The target is an ABM domain-containing protein from Cryptococcus.

Target sequence: MERAPFVCSMELKTTMSFIQLVTISAKNECRARILDLLAGIRDEAREREPGTRIYDIAISKDDQNLIFVWEEYASEEAIQAHRDGAICRDFLRERAELMTGPMKVQRADRLP

Starting binder sequence: VDELDVGDFTQEELLKRARERGLEYMKMEPDEAEKEFDAWYAALREYYKDDPEMMEYIDELYEYMDANYFGV

Predicted complex (target, then binder):
Amino acid sequence: MERAPFVCSMELKTTMSFIQLVTISAKNECRARILDLLAGIRDEAREREPGTRIYDIAISKDDQNLIFVWEEYASEEAIQAHRDGAICRDFLRERAELMTGPMKVQRADRLP
Amino acid sequence: VDELDVGDFTQEELLKRARERGLEYMKMEPDEAEKEFDAWYAALREYYKDDPEMMEYIDELYEYMDANYFGV
Repeated sequence: MERAPFVCSMELKTTMSFIQLVTISAKNECRARILDLLAGIRDEAREREPGTRIYDIAISKDDQNLIFVWEEYASEEAIQAHRDGAICRDFLRERAELMTGPMKVQRADRLP
Repeated sequence: VDELDVGDFTQEELLKRARERGLEYMKMEPDEAEKEFDAWYAALREYYKDDPEMMEYIDELYEYMDANYFGV
């Protein structure tokens, strides 16, 4: 859970950016709905959220109900703007019925 | 009710409690869950305000909960 501090000289002008790796376990019958919501979230981010630098969706080759999202945010303000997105709110309303359990989120610093 | 859920935890017990509450938040409207979560967080910080190690853990737990239950 705890991150050790990491400081690189390349971060002097872009401090506060960070990566999230999200792991989602879909119910089999709900996989398509989850992917549709995630694609909509990605489209919304690309059109309206300049602070959401990366939002990439991948499906595990080992388990098609295991979905990964690789995200990069410019700041805490950027991720808050992302969470206020209408489709992101829709996901939060539906997720208990779509997922087998809570998602896992891991924050990281990007290695330049 | 849930704001009284603060006393006498170890860090391990608090994490377990947080995960149980996270499952309940997933069943709620997002705005309502956020209000309940923020109220619980505030109550925890008040209860443990004189325990710096637990205060740091509570703040880390807030970030964990916020990431795992209130975003995608």

All structures and outcomes here are predicted by computation, and none has been checked in the laboratory.

What does N68W do to the starting binder, our first parent? In helix 3, N68 rests against the target's V105 and hydrogen-bonds to its backbone. The candidate scores far below the parent, and the calculation cannot place it reliably on the target. Tryptophan is probably too bulky here and unable to reproduce the small amide's hydrogen bond.

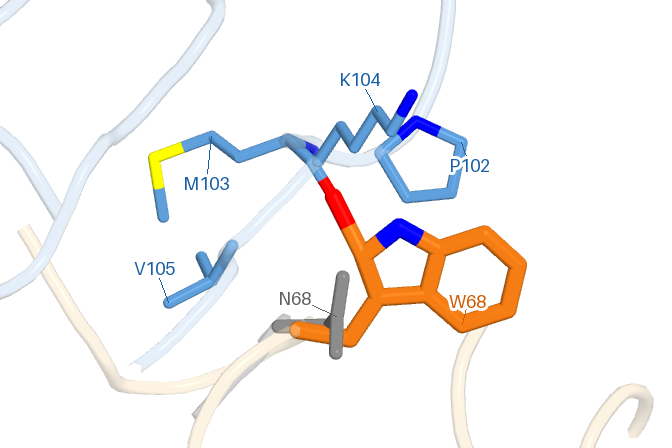
N68W beside target residues P102 to V105, with the old side chain gray, the new one orange and the target's residues blue. In every panel, a dashed line is a polar contact in that particular model; some don't hold up in repeat predictions, and the text doesn't count them.

How does N68V fare together with V72Y? N68 bonds to the target's V105, while the binder's last residue, V72, touches target F91 and M103 and makes backbone hydrogen bonds to Y55 and H82. Predicted affinity decreases sharply. Y72 reaches a broad hydrophobic patch including the target's I24, L38 and F91, but the hydrogen bonds at both mutated positions disappear, as do binder L23's contact with target P102 and binder D66's backbone bond to target R83. The added packing apparently cannot repay these losses.

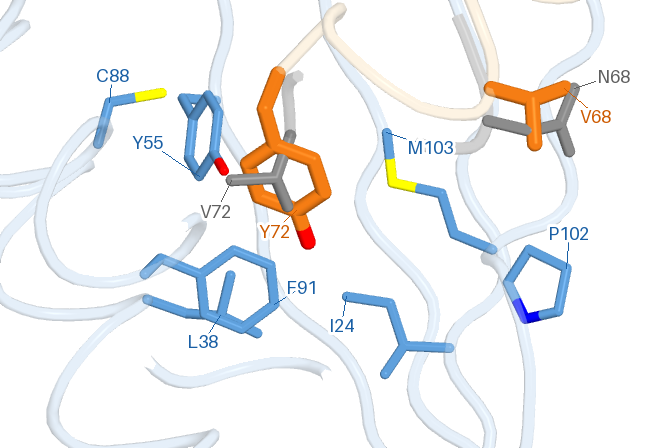
V72Y and N68V among target residues I24, L38, Y55, F91 and M103.

What follows from pairing E60M with Y69A in helix 3? E60 has no lasting contact with the target, whereas Y69 lies against target P102 and bonds through its backbone to R95. This candidate comes out behind in the prediction. A69 keeps the bond but loses the packing, and the binder's backbone bonds to target R83 and H82 also go. The missing ring is the likelier cause, though E60M may contribute.

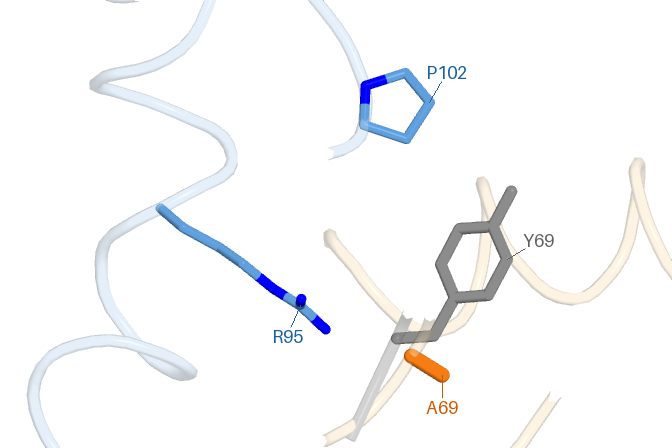
Y69A next to the target's R95 and P102.

Suppose the mutations are F70A and V72T? F70, in helix 3, only grazes the target's R83, L92 and R95, while V72 sits against its F91 and M103. The calculation strongly disfavors the pair and finds no dependable binding arrangement. Removing a ring while putting a hydroxyl into a hydrophobic contact may unsettle the binder's C-terminal end.

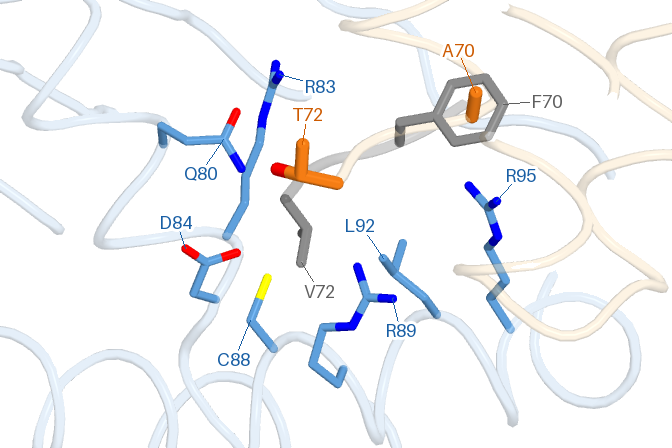
V72T and F70A, laid onto the parent's pose, with target residues including R83, C88, L92 and R95.

What is the effect of P30R, at a helix 2 proline that nestles against the target's L92 and R93? The candidate is expected to be a much weaker binder. Its position on the target becomes uncertain. A long, positive side chain plausibly suits neither this close contact nor the nearby target arginines, and proline may also help define the start of the helix.

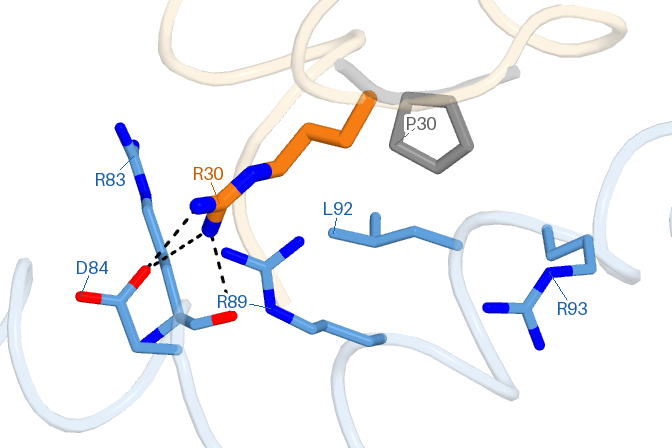
P30R near the target's R89, L92 and R93.

How do L61R and F70I compare with the parent? Both lie in helix 3, where L61 makes no steady target contact and F70 brushes target R83, L92 and R95. Together they fall far behind in the prediction. The backbones of binder I70 and G71 now bond to target R95, but V72 loses its bonds to target Y55 and H82. The tail seems to shift, perhaps because either mutation disturbs the binder's own packing.

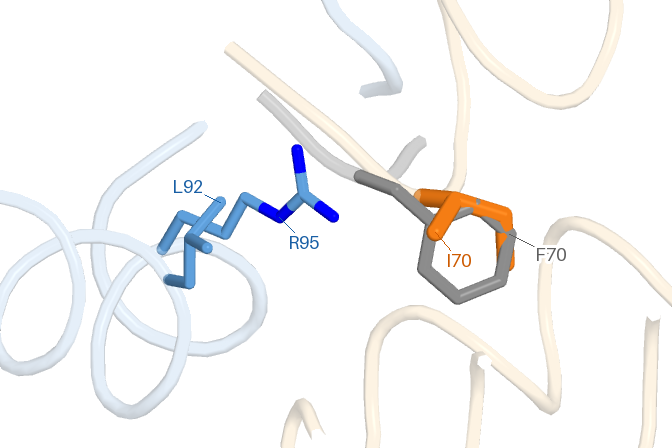
F70I alongside target residues L92 and R95.

What happens with A67I, where a helix 3 alanine touches the target's V105? Predicted affinity increases, and this candidate becomes the parent. I67 contacts both V105 and R107 on the target strand. Elsewhere, binder P30 gains packing with target R89 and binder F70 a backbone bond to target R83, although N68 stops packing against V105. The larger hydrophobic side chain probably covers surface that alanine cannot reach.

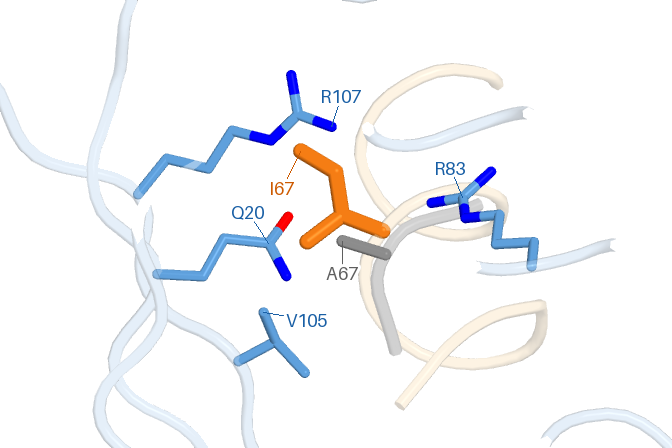
A67I with the target's Q20, R83, V105 and R107.

Where do the loop mutations E3P and G71S leave this new parent? E3 has no persistent target contact, and G71 skims target R83, L92 and M103. The candidate scores about level with the parent, so neither mutation is kept. P3 makes no steady contact, S71 touches the target only lightly, and binder P30 loses its contact with target R89. So small a change at the interface is consistent with the outcome.

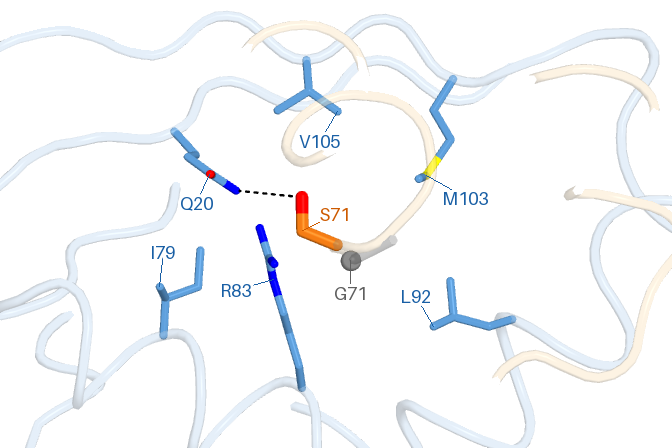
G71S amid target residues Q20, I79, R83, M103 and V105.

What about Y41F combined with the reversion I67A? Y41, in helix 2, has no regular partner on the target, while I67 spans target V105 and R107. The calculation disfavors this candidate. A67 reaches only V105, and binder P30 no longer packs against target R89. Giving up the isoleucine would explain the result, though a cost from Y41F cannot be excluded.

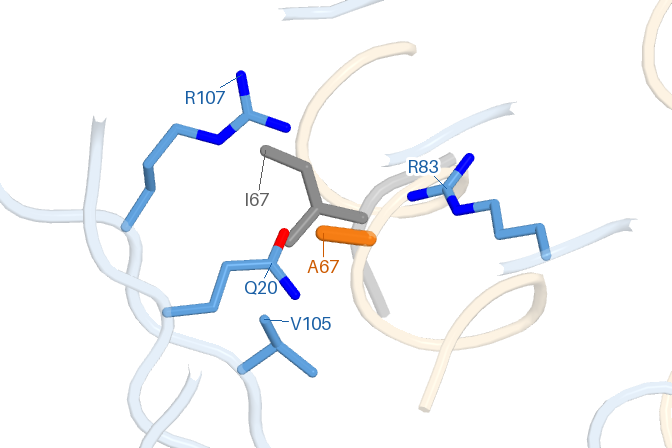
I67A beside the target's V105 and R107.

How does the design respond to E34A and D66E? In the parent, E34 of helix 2 forms a salt bridge with target R89, and D66 of helix 3 holds target R83 by a salt bridge and a backbone hydrogen bond. Predicted affinity decreases greatly, and no convincing complex emerges. Alanine removes a charge facing an arginine, and glutamate's extra length may misplace another, but their shares of the loss cannot be separated.

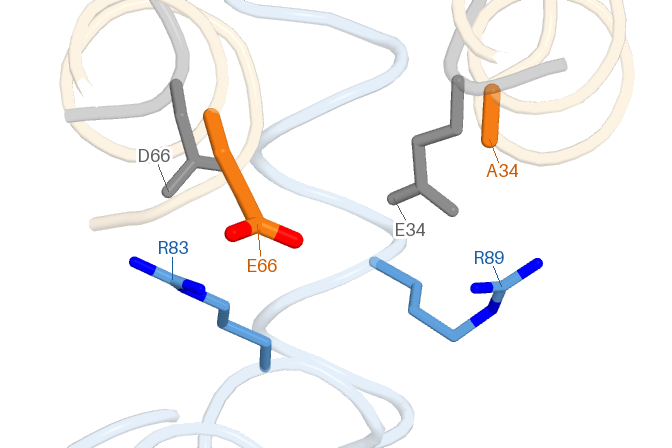
D66E and E34A with target arginines R83 and R89.

What if N68F accompanies V72N? N68 bonds to the backbone of target V105, and V72 leans on target F91 and M103. The pair scores far below the parent, with no trustworthy placement on the target. A polar contact receives a hydrophobic ring and a hydrophobic contact receives an amide, so either mismatch could be responsible.

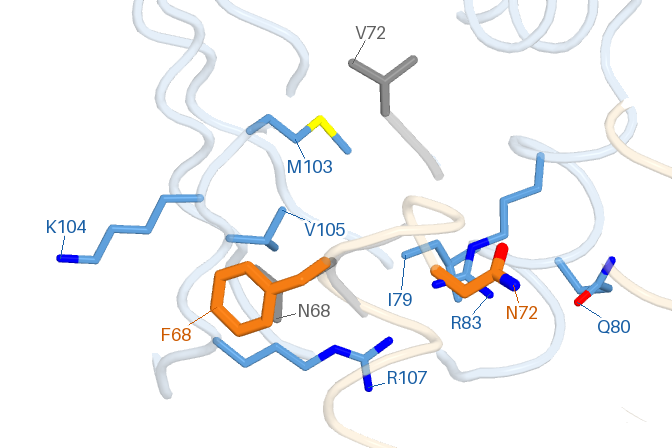
V72N and N68F, superimposed on the parent's pose, near target residues including R83, M103 and V105.

What does M26N do in helix 1, where methionine lies across the target's R95, A96 and P102? A much weaker binder is expected. N26 touches R95 and hydrogen-bonds to it, and binder G71 adds a backbone bond to the same arginine, but position 26 no longer packs against A96 or P102. New hydrogen bonds seem a poor exchange for methionine's long nonpolar reach.

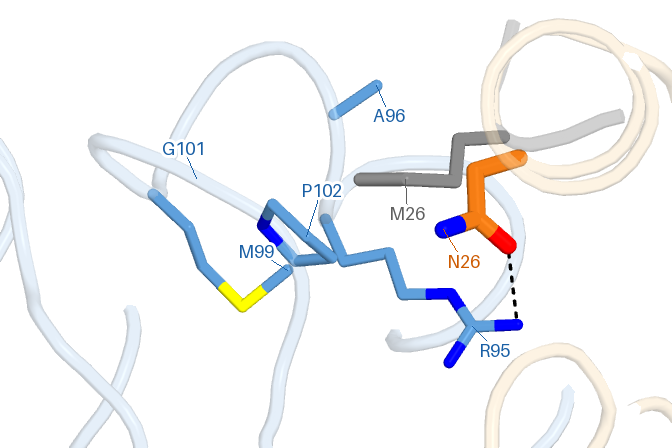
M26N among the target's R95, A96, M99 and P102.

And K27N, at the neighboring lysine, which makes only glancing contact with target A96? Predicted affinity is essentially unchanged, and the parent stays. N27 meets A96 just as lightly, suggesting that neither side chain contributes much to the interface.

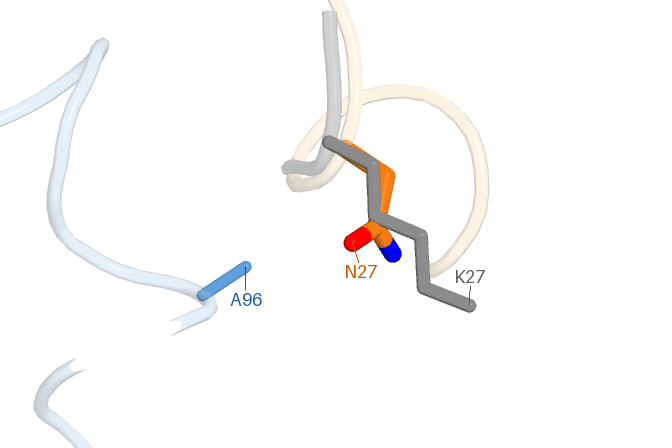
K27N next to target residue A96.

How does F37V fare alongside I67A? F37, in helix 2, has no stable target contact, while I67 covers target V105 and R107. The candidate comes out behind in the prediction. A67 loses R107 and binder F70 loses its backbone bond to target R83, although N68 regains packing against V105. Shortening residue 67 is again a likely cause, with the role of F37V unresolved.

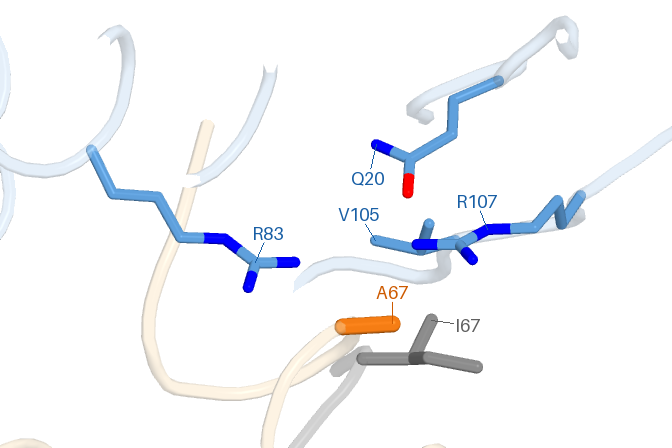
I67A with target residues Q20, R83, V105 and R107.

What results from F37L with G71S? F37 lacks a steady target partner, and G71 only brushes target R83, L92 and M103. The calculation favors this candidate, which becomes the parent and carries both mutations forward with A67I. L37 still makes no steady target contact, but S71 now packs against R83. Binder E34 gains a salt bridge to R83 and N68 packs against target V105 again, while P30's contact with target R89 and D66's backbone bond to R83 are lost. Since G71S made little difference alongside E3P, leucine may adjust the binder's helices so that serine fits, but neither mutation is tested alone.

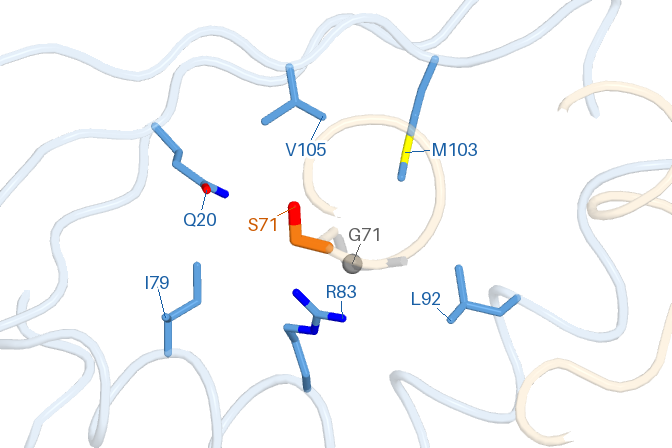
G71S near the target's I79, R83, L92 and M103.

What do M26I and D66E do to this parent? M26 contacts target R95, A96 and P102, and D66 forms a salt bridge with target R83. The candidate scores far below the parent. E66 keeps the bridge, but I26 misses A96. The binder also loses E34's bridge to target R89 and the packing of N68 and Y69, while its E63 approaches the like-charged target E76. Though chemically conservative, these changes in branching and length may together shift the whole interface.

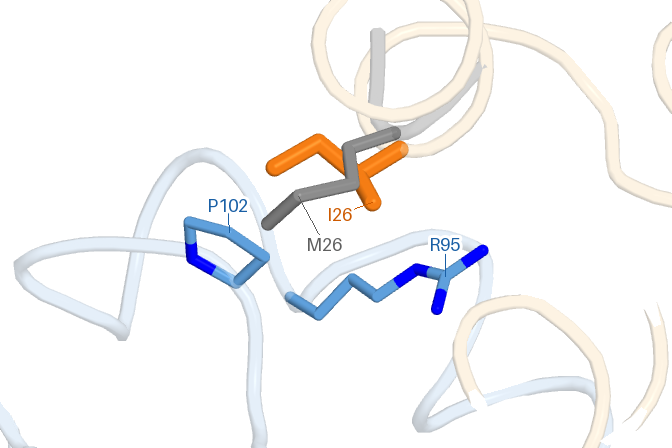
M26I beside target R95 and P102, with the parent laid onto the new pose.

What does N68V do by itself, replacing the asparagine that packs against target V105 and bonds to its backbone? Predicted affinity decreases. V68 merely grazes the target's R95, M103 and V105, and its side chain cannot form a hydrogen bond. Loss of that bond probably contributes to the setbacks with tryptophan and phenylalanine too.

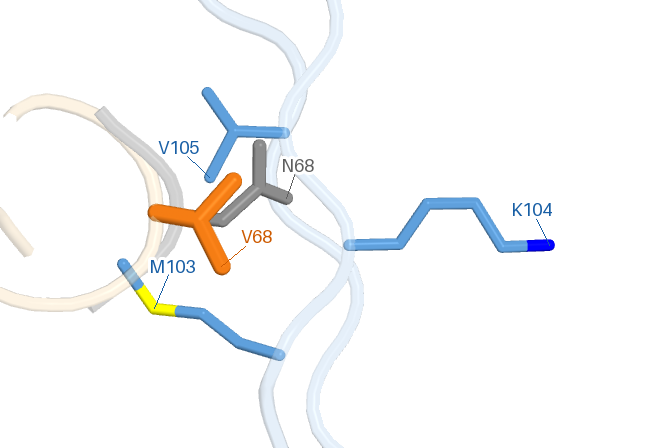
N68V alongside the target's M103, K104 and V105.

The best design overall carries F37L, A67I and G71S. It comes out far ahead of the starting binder in the prediction, with a confidently modelled interface.

Final binder sequence: VDELDVGDFTQEELLKRARERGLEYMKMEPDEAEKELDAWYAALREYYKDDPEMMEYIDELYEYMDINYFSV

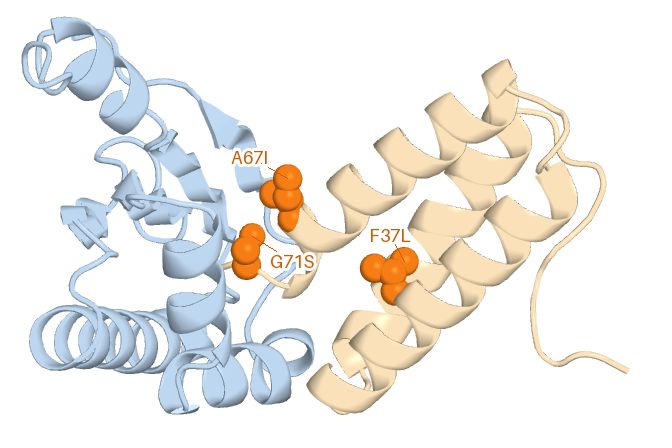
The whole final complex, with the target pale blue, the binder pale orange and side chains that differ from the start as orange spheres.

Against this target, the predictions favor fitted hydrophobic contacts flanked by acidic residues. Binder position 67 prefers isoleucine to alanine, reaching target V105 and R107, while position 68 does best with asparagine, which bonds to the V105 backbone. The binder's L23, M26 and Y69 gather around target P102, with long, unbranched methionine favored at 26 and probably a ring at 69. Compact P30 meets target L92 and R93, and small, nonpolar V72 meets target F91 and M103. The binder's E29, D31, E34 and D66 pair with the target arginines R83, R89 and R93, and S71, favored in combination with L37, rests against R83.

The calculations argue against hydrophobic replacements at binder position 68, arginine at 30 and a short polar residue at 26. On the less direct evidence of paired mutations, they also discourage removing the rings at 69 and 70, making 72 polar or bulky, neutralizing E34 and lengthening D66.